How can a small protein grip a surface crowded with carboxylates and other polar groups that water already satisfies? That is the problem posed by this site on the Halobacterial output domain-containing protein from Natronococcus, which consists mostly of beta strands, bordered by loops and a little helix. The binder is a 94-residue minibinder. All structures and outcomes here come from computation, and none has been measured.

Target sequence: MALETYRLEVQGSETGLDADVYDDEEMIEESTHVSYEDFDAAATEGAAEVSKNEAVTADVTDVDIQVQRDGTAFTFELLGDRETLATIRVDDEE

Starting binder sequence: SNFDFENLGRKLIKLKEYVERGKPKYYGQGILVRRKDGYVPIYVRVILESENDKKIIVIMKEELDEEDRKELYNYVLNRLKELFPDYEIEIIIQ

In silico complex, binder last:
Amino acid sequence: MALETYRLEVQGSETGLDADVYDDEEMIEESTHVSYEDFDAAATEGAAEVSKNEAVTADVTDVDIQVQRDGTAFTFELLGDRETLATIRVDDEE
Amino acid sequence: SNFDFENLGRKLIKLKEYVERGKPKYYGQGILVRRKDGYVPIYVRVILESENDKKIIVIMKEELDEEDRKELYNYVLNRLKELFPDYEIEIIIQ
């Protein structure tokens, strides 16, 4: 096993949020999407301009992306071997 | 099979562990289902409205030929029924 750098990227669109995890060669490892329609919410003004990144170096076997609804916010977590490595929060009050 | 069901099975087992740990009202996970010539994304949403209203919704993109789509659909459905026997399972092809 070896240390690798993973990058969690969250980008907004008119219909929702896309979250992707890349390895240090910019190869995609996991991806998810959250639709605003599923939360009975109008698109947040400026949501298409959301672009957030977090990088973490970890010695893990597998990575996952998970999302939870927290009030008016979406919290995306990059997990490595069942532990949270990075978190990106997108709040529609921003 | 063109799909790496060993990898997918491990991710579904981890999904169960995450859901049982947190028991959130809304929880989502994206999975890039690995295959020989690329990835097929599925989006899993776990909705726990009450003890008597538990649902898992899987959104599966319609970009596979009929044989591959049936194989993936059946694997995901059967595995989720095993892992979440008390949940209503719905797979939506988009």
């Amino acid at each position: 096993m070896a240390l690798e750098t993973y990058r969690l990227e969250v980008q907004g669109s008119e219909t929702g949020l896309d979250a992707d995890v890349y390895d240090d060669e910019e190869m995609i490892e996991e991806s998810t999407h959250v639709s605003y329609e599923d939360f009975d919410a109008a698109a947040t003004e400026g949501a298409a301009e959301v672009s957030k990144n977090e990088a973490v170096t970890a010695d893990v076997t597998d990575v996952d992306i998970q999302v939870q609804r927290d009030g008016t916010a979406f919290t995306f977590e990059l997990l490595g071997d069942r532990e949270t490595l990075a978190t990106i929060r997108v709040d529609d009050e921003e | 099979s063109n799909f790496d069901f060993e990898n997918l099975g491990r991710k579904l087992i981890k999904l169960k562990e995450y859901v049982e740990r947190g028991k959130p009202k809304y929880y989502g996970q994206g999975i890039l289902v690995r295959r020989k010539d690329g990835y097929v994304p599925i989006y899993v949403r776990v909705i726990l409205e009450s003890e008597n209203d538990k649902k898992i919704i899987v959104i599966m993109k319609e970009e596979l030929d009929e044989e591959d789509r049936k194989e993936l659909y059946n694997y995901v459905l059967n595995r989720l029924k095993e892992l979440f026997p008390d949940y209503e399972i719905e797979i939506i092809i988009q």

In the starting model, the binder's first helix forms salt bridges from K11 to target E30 and D64, from K14 to target D62 and D64, and from E17 to target R82, while its Y18 rests on target Q66 and L79. The binder's first strand hydrogen-bonds through the backbone at G28, G30 and L32. On its second strand, Y43 lies against target T32 and H33, and R45 pairs with target D38. Every change below is in the binder, and each mutant is made from, and compared with, the best design so far.

Q: What happens with K to M at position 14, E to A at position 17 and Y to F at position 39?

A: The mutant is predicted to bind far worse, and the starting design stays. No reliable pose emerges, but neutral side chains cannot keep the salt bridges from binder K14 and E17 to target D62, D64 and R82. That probably matters more than altering binder Y39, which only grazes target I28.

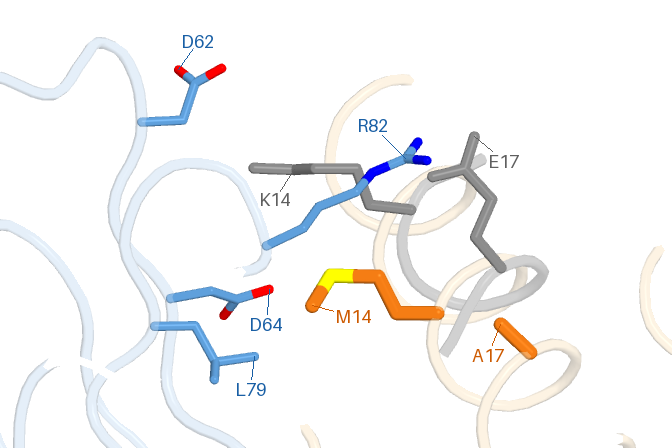
K to M at position 14 and E to A at position 17, with old side chains gray, new ones orange and target D62, D64, L79 and R82 blue. In every panel, a dashed line is a polar contact in that particular model; the discussion ignores those that don't recur across predictions.

Q: What about R to Y at position 21 and I to H at position 31?

A: This is a poorer predicted binder and is dropped. Binder R21, on the first helix, merely brushes target R82, as I31 on the first strand does target E30 and S31. Such light contacts do not explain the loss, and the mutant's placement is uncertain.

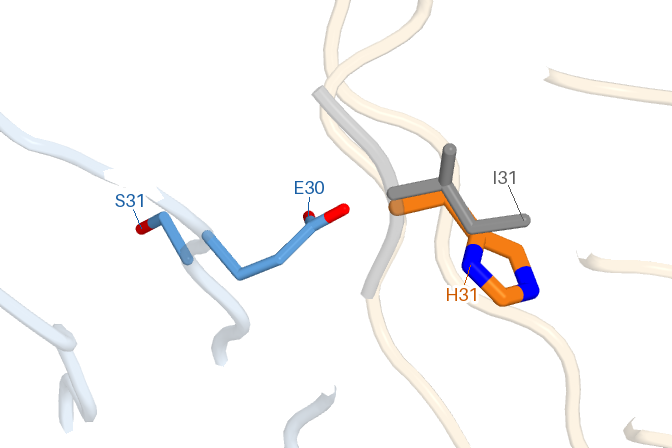
I to H at position 31, beside target E30 and S31.

Q: How do K to M at position 11, Y to G at position 27 and L to W at position 32 fare?

A: The mutant is predicted to bind far more weakly and is set aside, without a dependable pose. Methionine lacks the charge of binder K11, and glycine removes the ring resting on target Q68. Tryptophan may be too large where leucine fits against target I28, E30 and S31.

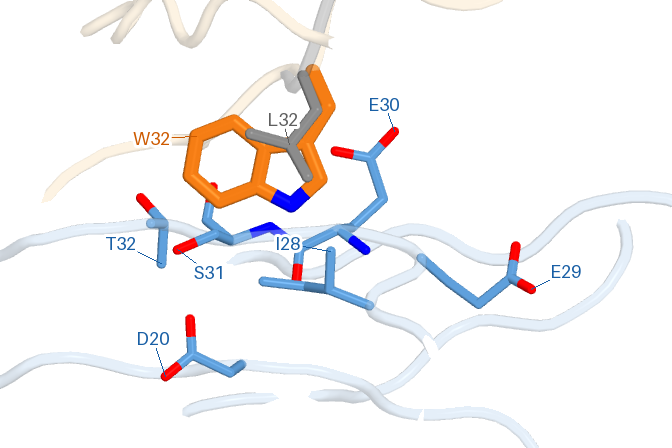
L to W at position 32, laid onto the earlier design's pose near target I28, E30 and S31.

Q: What follows from N to R at position 7 and Q to R at position 29?

A: This mutant is predicted to bind better and becomes the best design so far. Binder N7 has no steady partner, whereas R7 reaches from the first helix to form a salt bridge with target E30. Binder R29 keeps glutamine's hydrogen bond to target Q66, though not its packing. Elsewhere, binder K11 gains target D62 and binder Y18 hydrogen-bonds to target Q66, while some packing and the salt bridge of binder R45 are lost. Extra positive charge plausibly suits this acidic site, though neither change is tested alone.

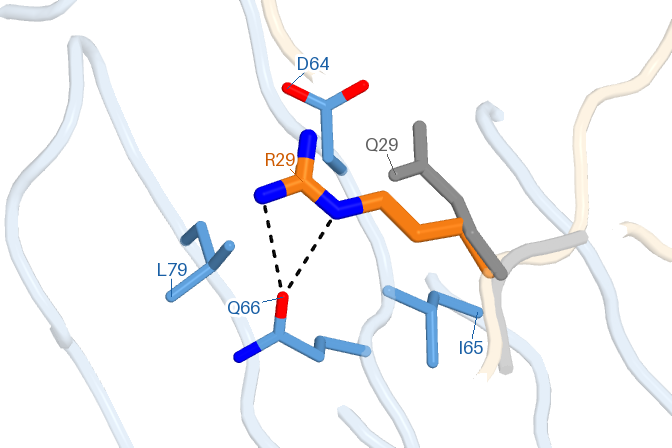
Q to R at position 29, with target D64, I65, Q66 and L79.

Q: What is the effect of K to Y at position 11, Y to N at position 18 and Y to E at position 43?

A: The result is far inferior by the score and is not kept. Its pose is unresolved, but tyrosine cannot replace the salt bridges of binder K11 to target E30, D62 and D64. The other changes remove rings lying on target Q66, T32 and H33.

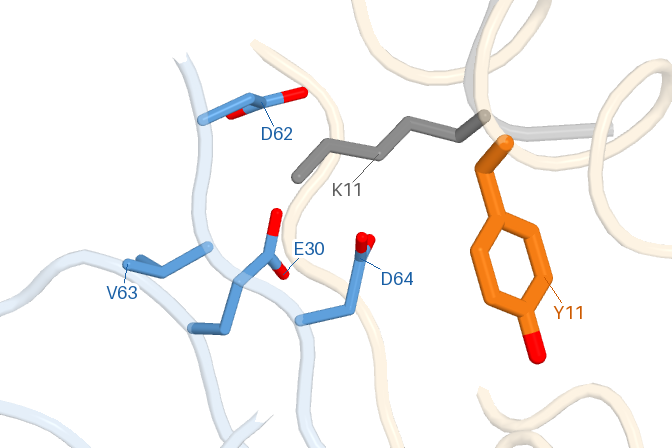
K to Y at position 11, overlaid on the earlier pose with target E30, D62, V63 and D64.

Q: How about Y to F at position 18 with R to Q at position 45?

A: The pair is predicted to bind much worse and is discarded. Phenylalanine lacks the hydroxyl for a hydrogen bond to target Q66, and glutamine shortens and neutralizes the side chain resting on target F39. With no trustworthy pose, this mutant alone cannot show which matters.

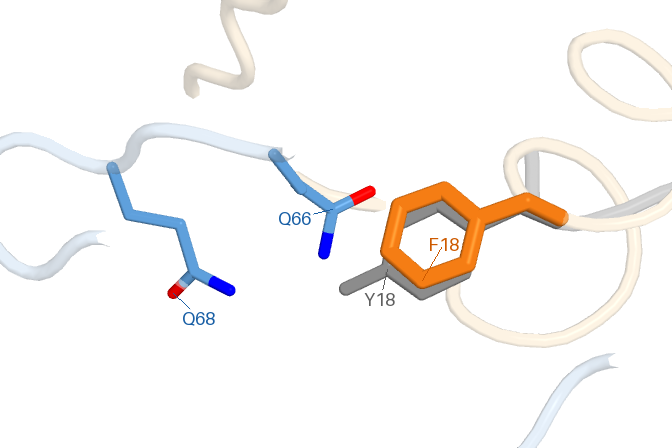
Y to F at position 18, placed on the earlier pose beside target Q66 and Q68.

Q: What comes of G to S at position 28 and R to Q at position 29?

A: The mutant is predicted to bind more weakly, so neither change stays. Serine keeps glycine's backbone hydrogen bond to target V67 and adds nothing. Binder Q29 hydrogen-bonds to target D64 and Q66, and several starting contacts return, but binder K11 loses target D62 and binder Y18 loses its hydrogen bond. Reduced positive charge may contribute.

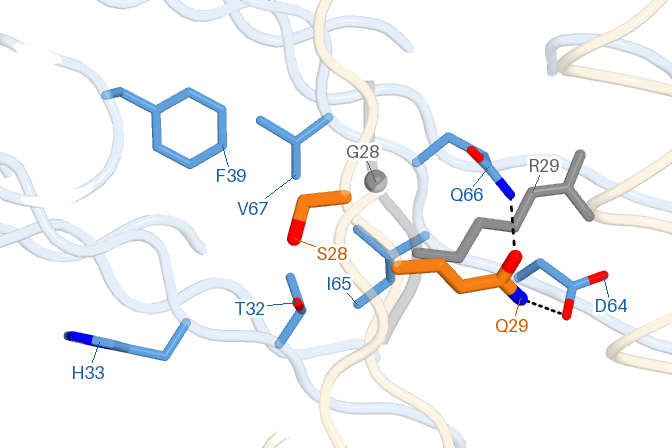
R to Q at position 29 and G to S at position 28, with target T32, D64, Q66 and V67.

Q: What do E to D at position 17 and I to L at position 31 do?

A: They give a far poorer predicted binder, which is dropped. The model cannot place it reliably. Aspartate may be too short to reach target R82, and leucine favors strands less than isoleucine does, but the contacts do not explain so large a loss.

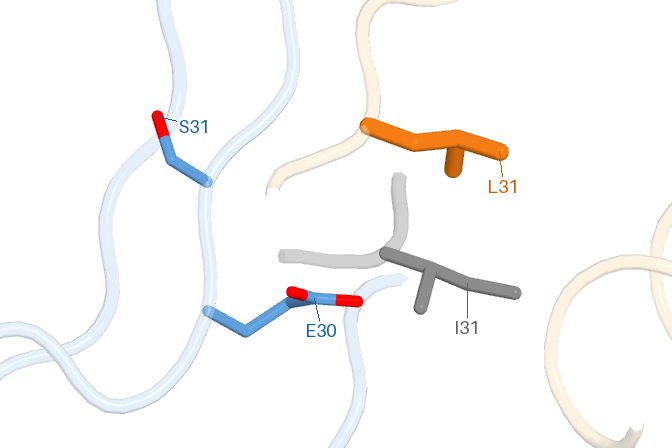
I to L at position 31, next to target E30 and S31.

Q: How does the design respond to L to M at position 32 and Y to M at position 43?

A: It is predicted to bind far more weakly, and both changes are rejected. Binder L32 and Y43 cover neighboring patches, at target I28, E30 and S31 and at target T32 and H33. Flexible methionines may cover them less well, although no firm pose confirms this.

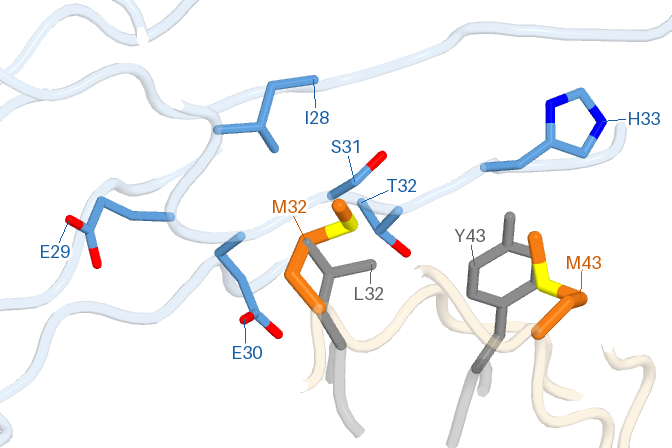
L to M at position 32 and Y to M at position 43, along target I28 through H33.

Q: What happens with Y to F at position 18 and G to Q at position 28?

A: This mutant is predicted to bind far more tightly and is now the best design so far. Binder Q28 keeps the backbone bond to target V67, adds hydrogen bonds to target T32 and the backbone of target H33, and nestles against target F39 and V67. Binder F18 still rests on target Q66, without the hydrogen bond. Binder G30 now pairs with the backbone of target I65, binder R34 bonds to that of target E29, and binder R45 regains target D38. Glutamine filling space left by glycine is a likely explanation, though it is not isolated. Since F18 is tolerated here, its earlier failure may owe more to the loss of binder R45.

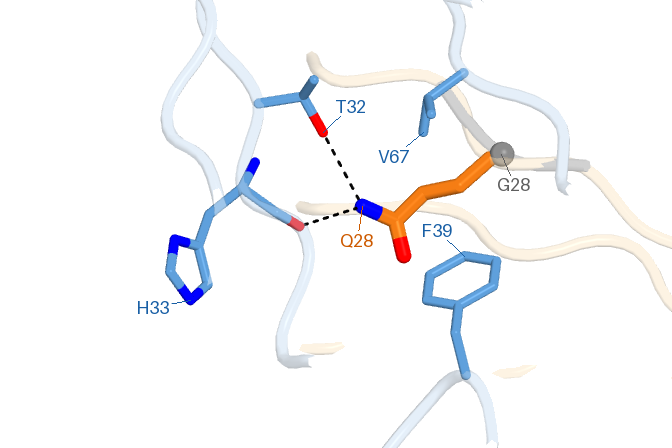
G to Q at position 28, among target T32, H33, F39 and V67.

Q: What about R to Q at position 21 and N to K at position 52?

A: Predicted binding is about the same, and the changes are not adopted. Either side chain at binder position 21 only skims target R82, and position 52, in a binder loop, has no steady target contact before or after.

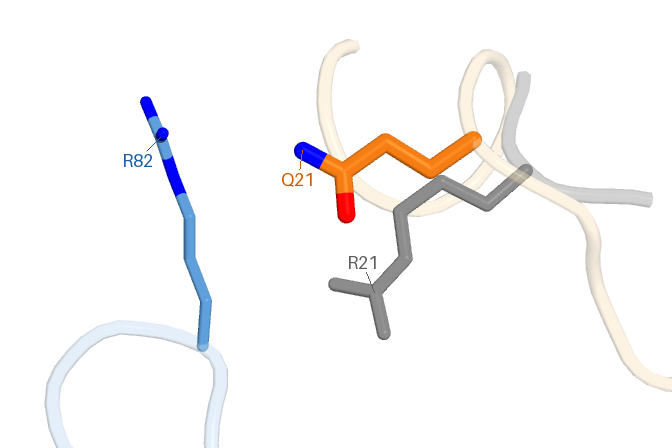
R to Q at position 21, near target R82.

Q: How do F to I at position 18, R to Q at position 29 and G to A at position 30 fare?

A: The mutant is far inferior by the score and is set aside, its pose uncertain. Binder F18 and R29 both lean on target Q66, so that contact may suffer. Alanine's methyl group could also crowd the backbone pairing of binder G30 with target I65.

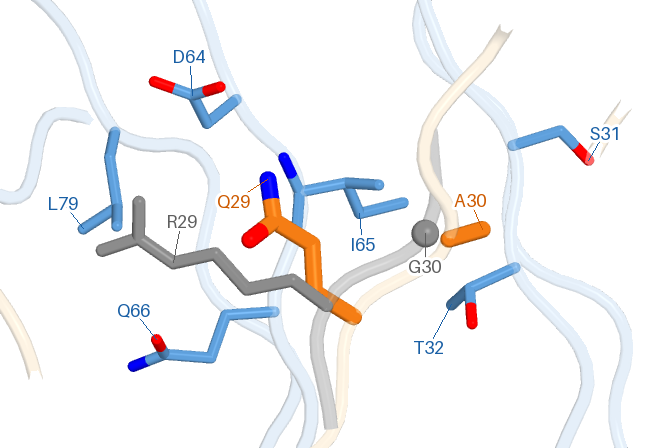
R to Q at position 29 and G to A at position 30, laid onto the earlier pose by target T32, I65 and Q66.

Q: What results from R to F at position 29 and R to F at position 45?

A: This is a much poorer predicted binder, so the arginines stay. No clear pose is found, but phenylalanine can supply neither the hydrogen bond to target Q66 nor the salt bridge to target D38. Nonpolar rings seem ill suited to these partners.

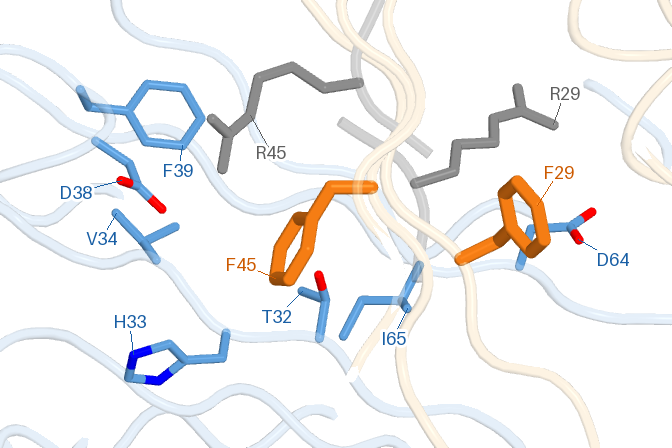
R to F at positions 29 and 45, overlaid on the earlier pose with target D38, F39, D64 and I65.

Q: What is the effect of R to T at position 29 and Y to A at position 43?

A: The mutant is predicted to bind worse and is not kept. Threonine bonds to the backbone of target I65 in place of target Q66. Alanine hardly reaches target T32, where tyrosine covers both it and target H33. Binder G30 and R34 also lose their bonds to the target backbone, suggesting a less well seated strand.

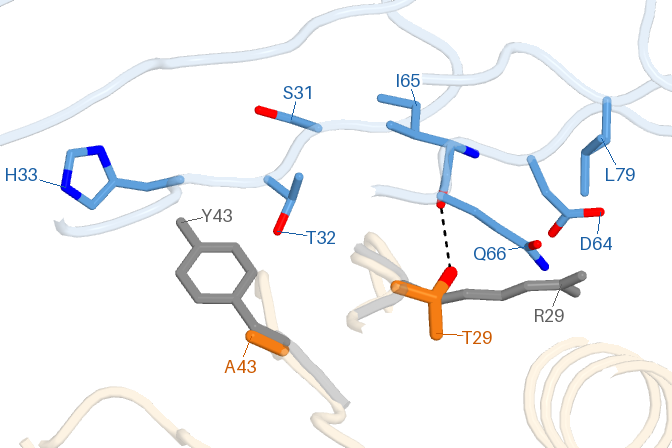
R to T at position 29 and Y to A at position 43, with target T32, H33, I65 and Q66.

Q: What follows from R to E at position 7 and Y to E at position 26?

A: The pair is predicted to bind far more weakly and is discarded. Binder R7 pairs with target E30, and binder Y26 lies against target F39. Glutamates probably forfeit both contacts and repel the acidic surface, though the mutant has no dependable pose.

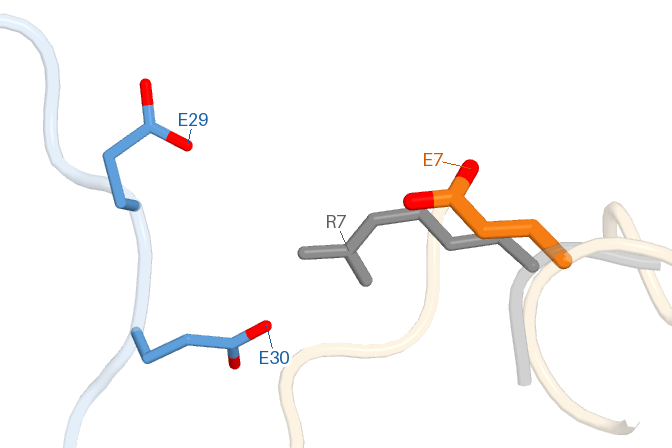
R to E at position 7, placed on the earlier pose near target E29 and E30.

Q: How about E to D at position 17, Y to W at position 27 and Y to N at position 43?

A: By the score this mutant is far inferior, and it is dropped. The changes shorten the partner of target R82, enlarge the ring on target Q66 and Q68, and remove the ring on target T32 and H33. Without a settled pose, any could be responsible.

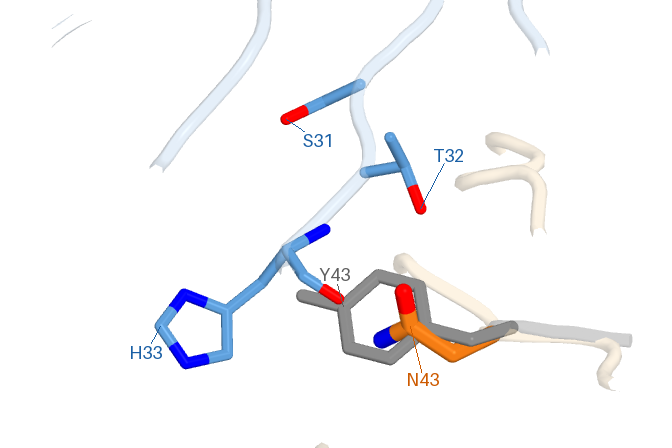
Y to N at position 43, laid onto the earlier pose beside target S31, T32 and H33.

Q: What comes of K to R at position 11, R to M at position 29 and R to L at position 34?

A: The mutant is predicted to bind much worse and is rejected. Its placement is unclear. Arginine keeps the charge at position 11 but may fit less well among target E30, D62 and D64. Methionine and leucine give up polar links from the binder's first strand to target Q66 and E29, respectively.

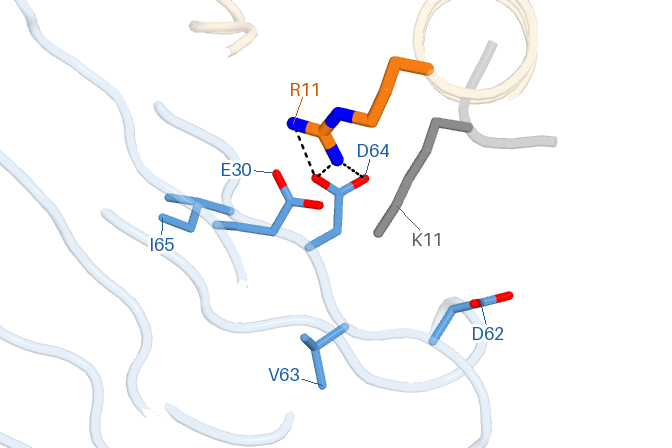
K to R at position 11, among target E30, D62, V63 and D64.

Q: What do Y to E at position 26 and Q to I at position 28 do?

A: They make a far poorer predicted binder, and neither is kept. No reliable pose emerges, but isoleucine cannot form glutamine's side-chain hydrogen bonds to target T32 and H33. Glutamate also replaces the ring on target F39 with a charge that the site probably repels.

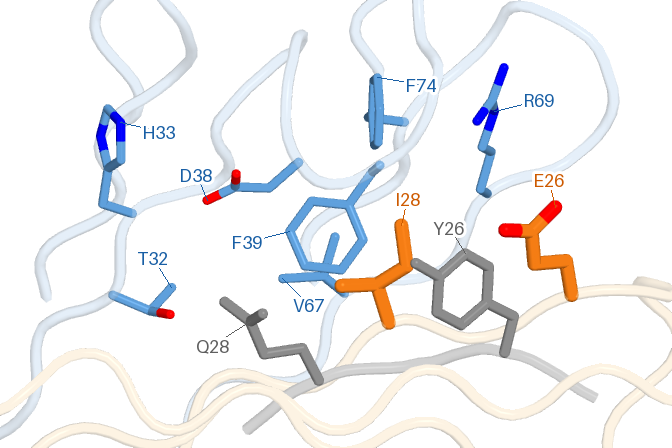
Q to I at position 28 and Y to E at position 26, with target T32, H33, F39 and V67.

Q: What happens with G to D at position 9, R to Q at position 21 and N to K at position 52?

A: The mutant is predicted to bind better, and all three changes are carried forward. None of the new residues steadily touches the target. The changes at 21 and 52 make no real difference as a pair, which points to binder D9. Its neighbor R10 gains a salt bridge to target D62, while binder Y27, R34 and Y39 lose contacts. Replacing glycine may steady the first helix, but this is an inference.

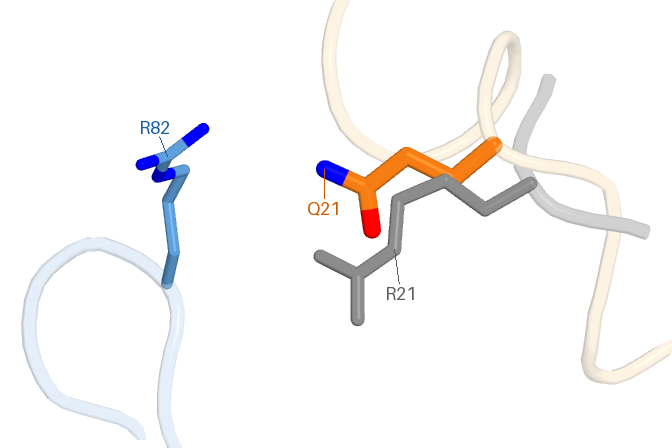
R to Q at position 21, shown with target R82.

That mutant is the best design overall and is predicted to bind far better than the start, with a confidently modelled interface. It carries N to R at position 7, G to D at position 9, Y to F at position 18, R to Q at position 21, G to Q at position 28, Q to R at position 29 and N to K at position 52.

Final binder sequence: SNFDFERLDRKLIKLKEFVEQGKPKYYQRGILVRRKDGYVPIYVRVILESEKDKKIIVIMKEELDEEDRKELYNYVLNRLKELFPDYEIEIIIQ

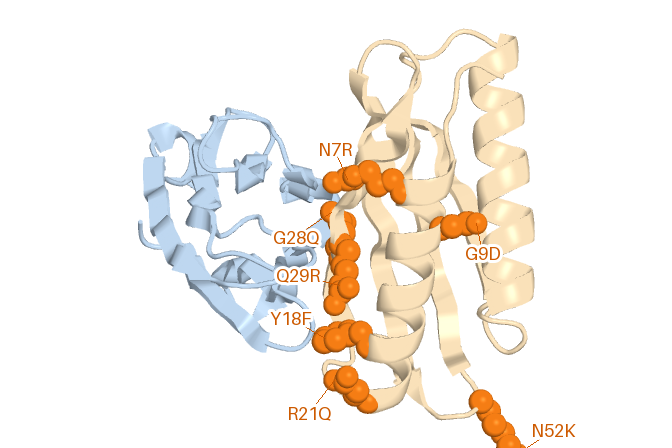
The final complex, with the target pale blue, the binder pale orange and side chains that differ from the start as orange spheres.

The predictions favor positive side chains facing the target's carboxylates. Binder R7, R10, K11 and K14 meet the patch of target E30, D62 and D64, binder R29 engages target D64 and Q66, and binder R45 pairs with target D38. They also favor a binder strand whose backbone bonds to target I65 and V67, with glycine at position 30 and a glutamine at position 28 that reaches target T32 and H33. Around this polar network, the preferred packing comes from binder F18 and Y27 on target Q66, binder L32 on target I28, E30 and S31, and binder Y43 on target T32 and H33. Away from the interface, aspartate is favored over glycine at binder position 9.

The predictions disfavor mutants that neutralize or reverse the interface's positive charges, put nonpolar residues at binder position 28 or 29, replace binder L32, or strip the rings from binder positions 18, 26, 27 and 43. Even conservative swaps appear in mutants with large predicted losses. Because the changes come in groups, these patterns are firmer than the verdict on any single residue.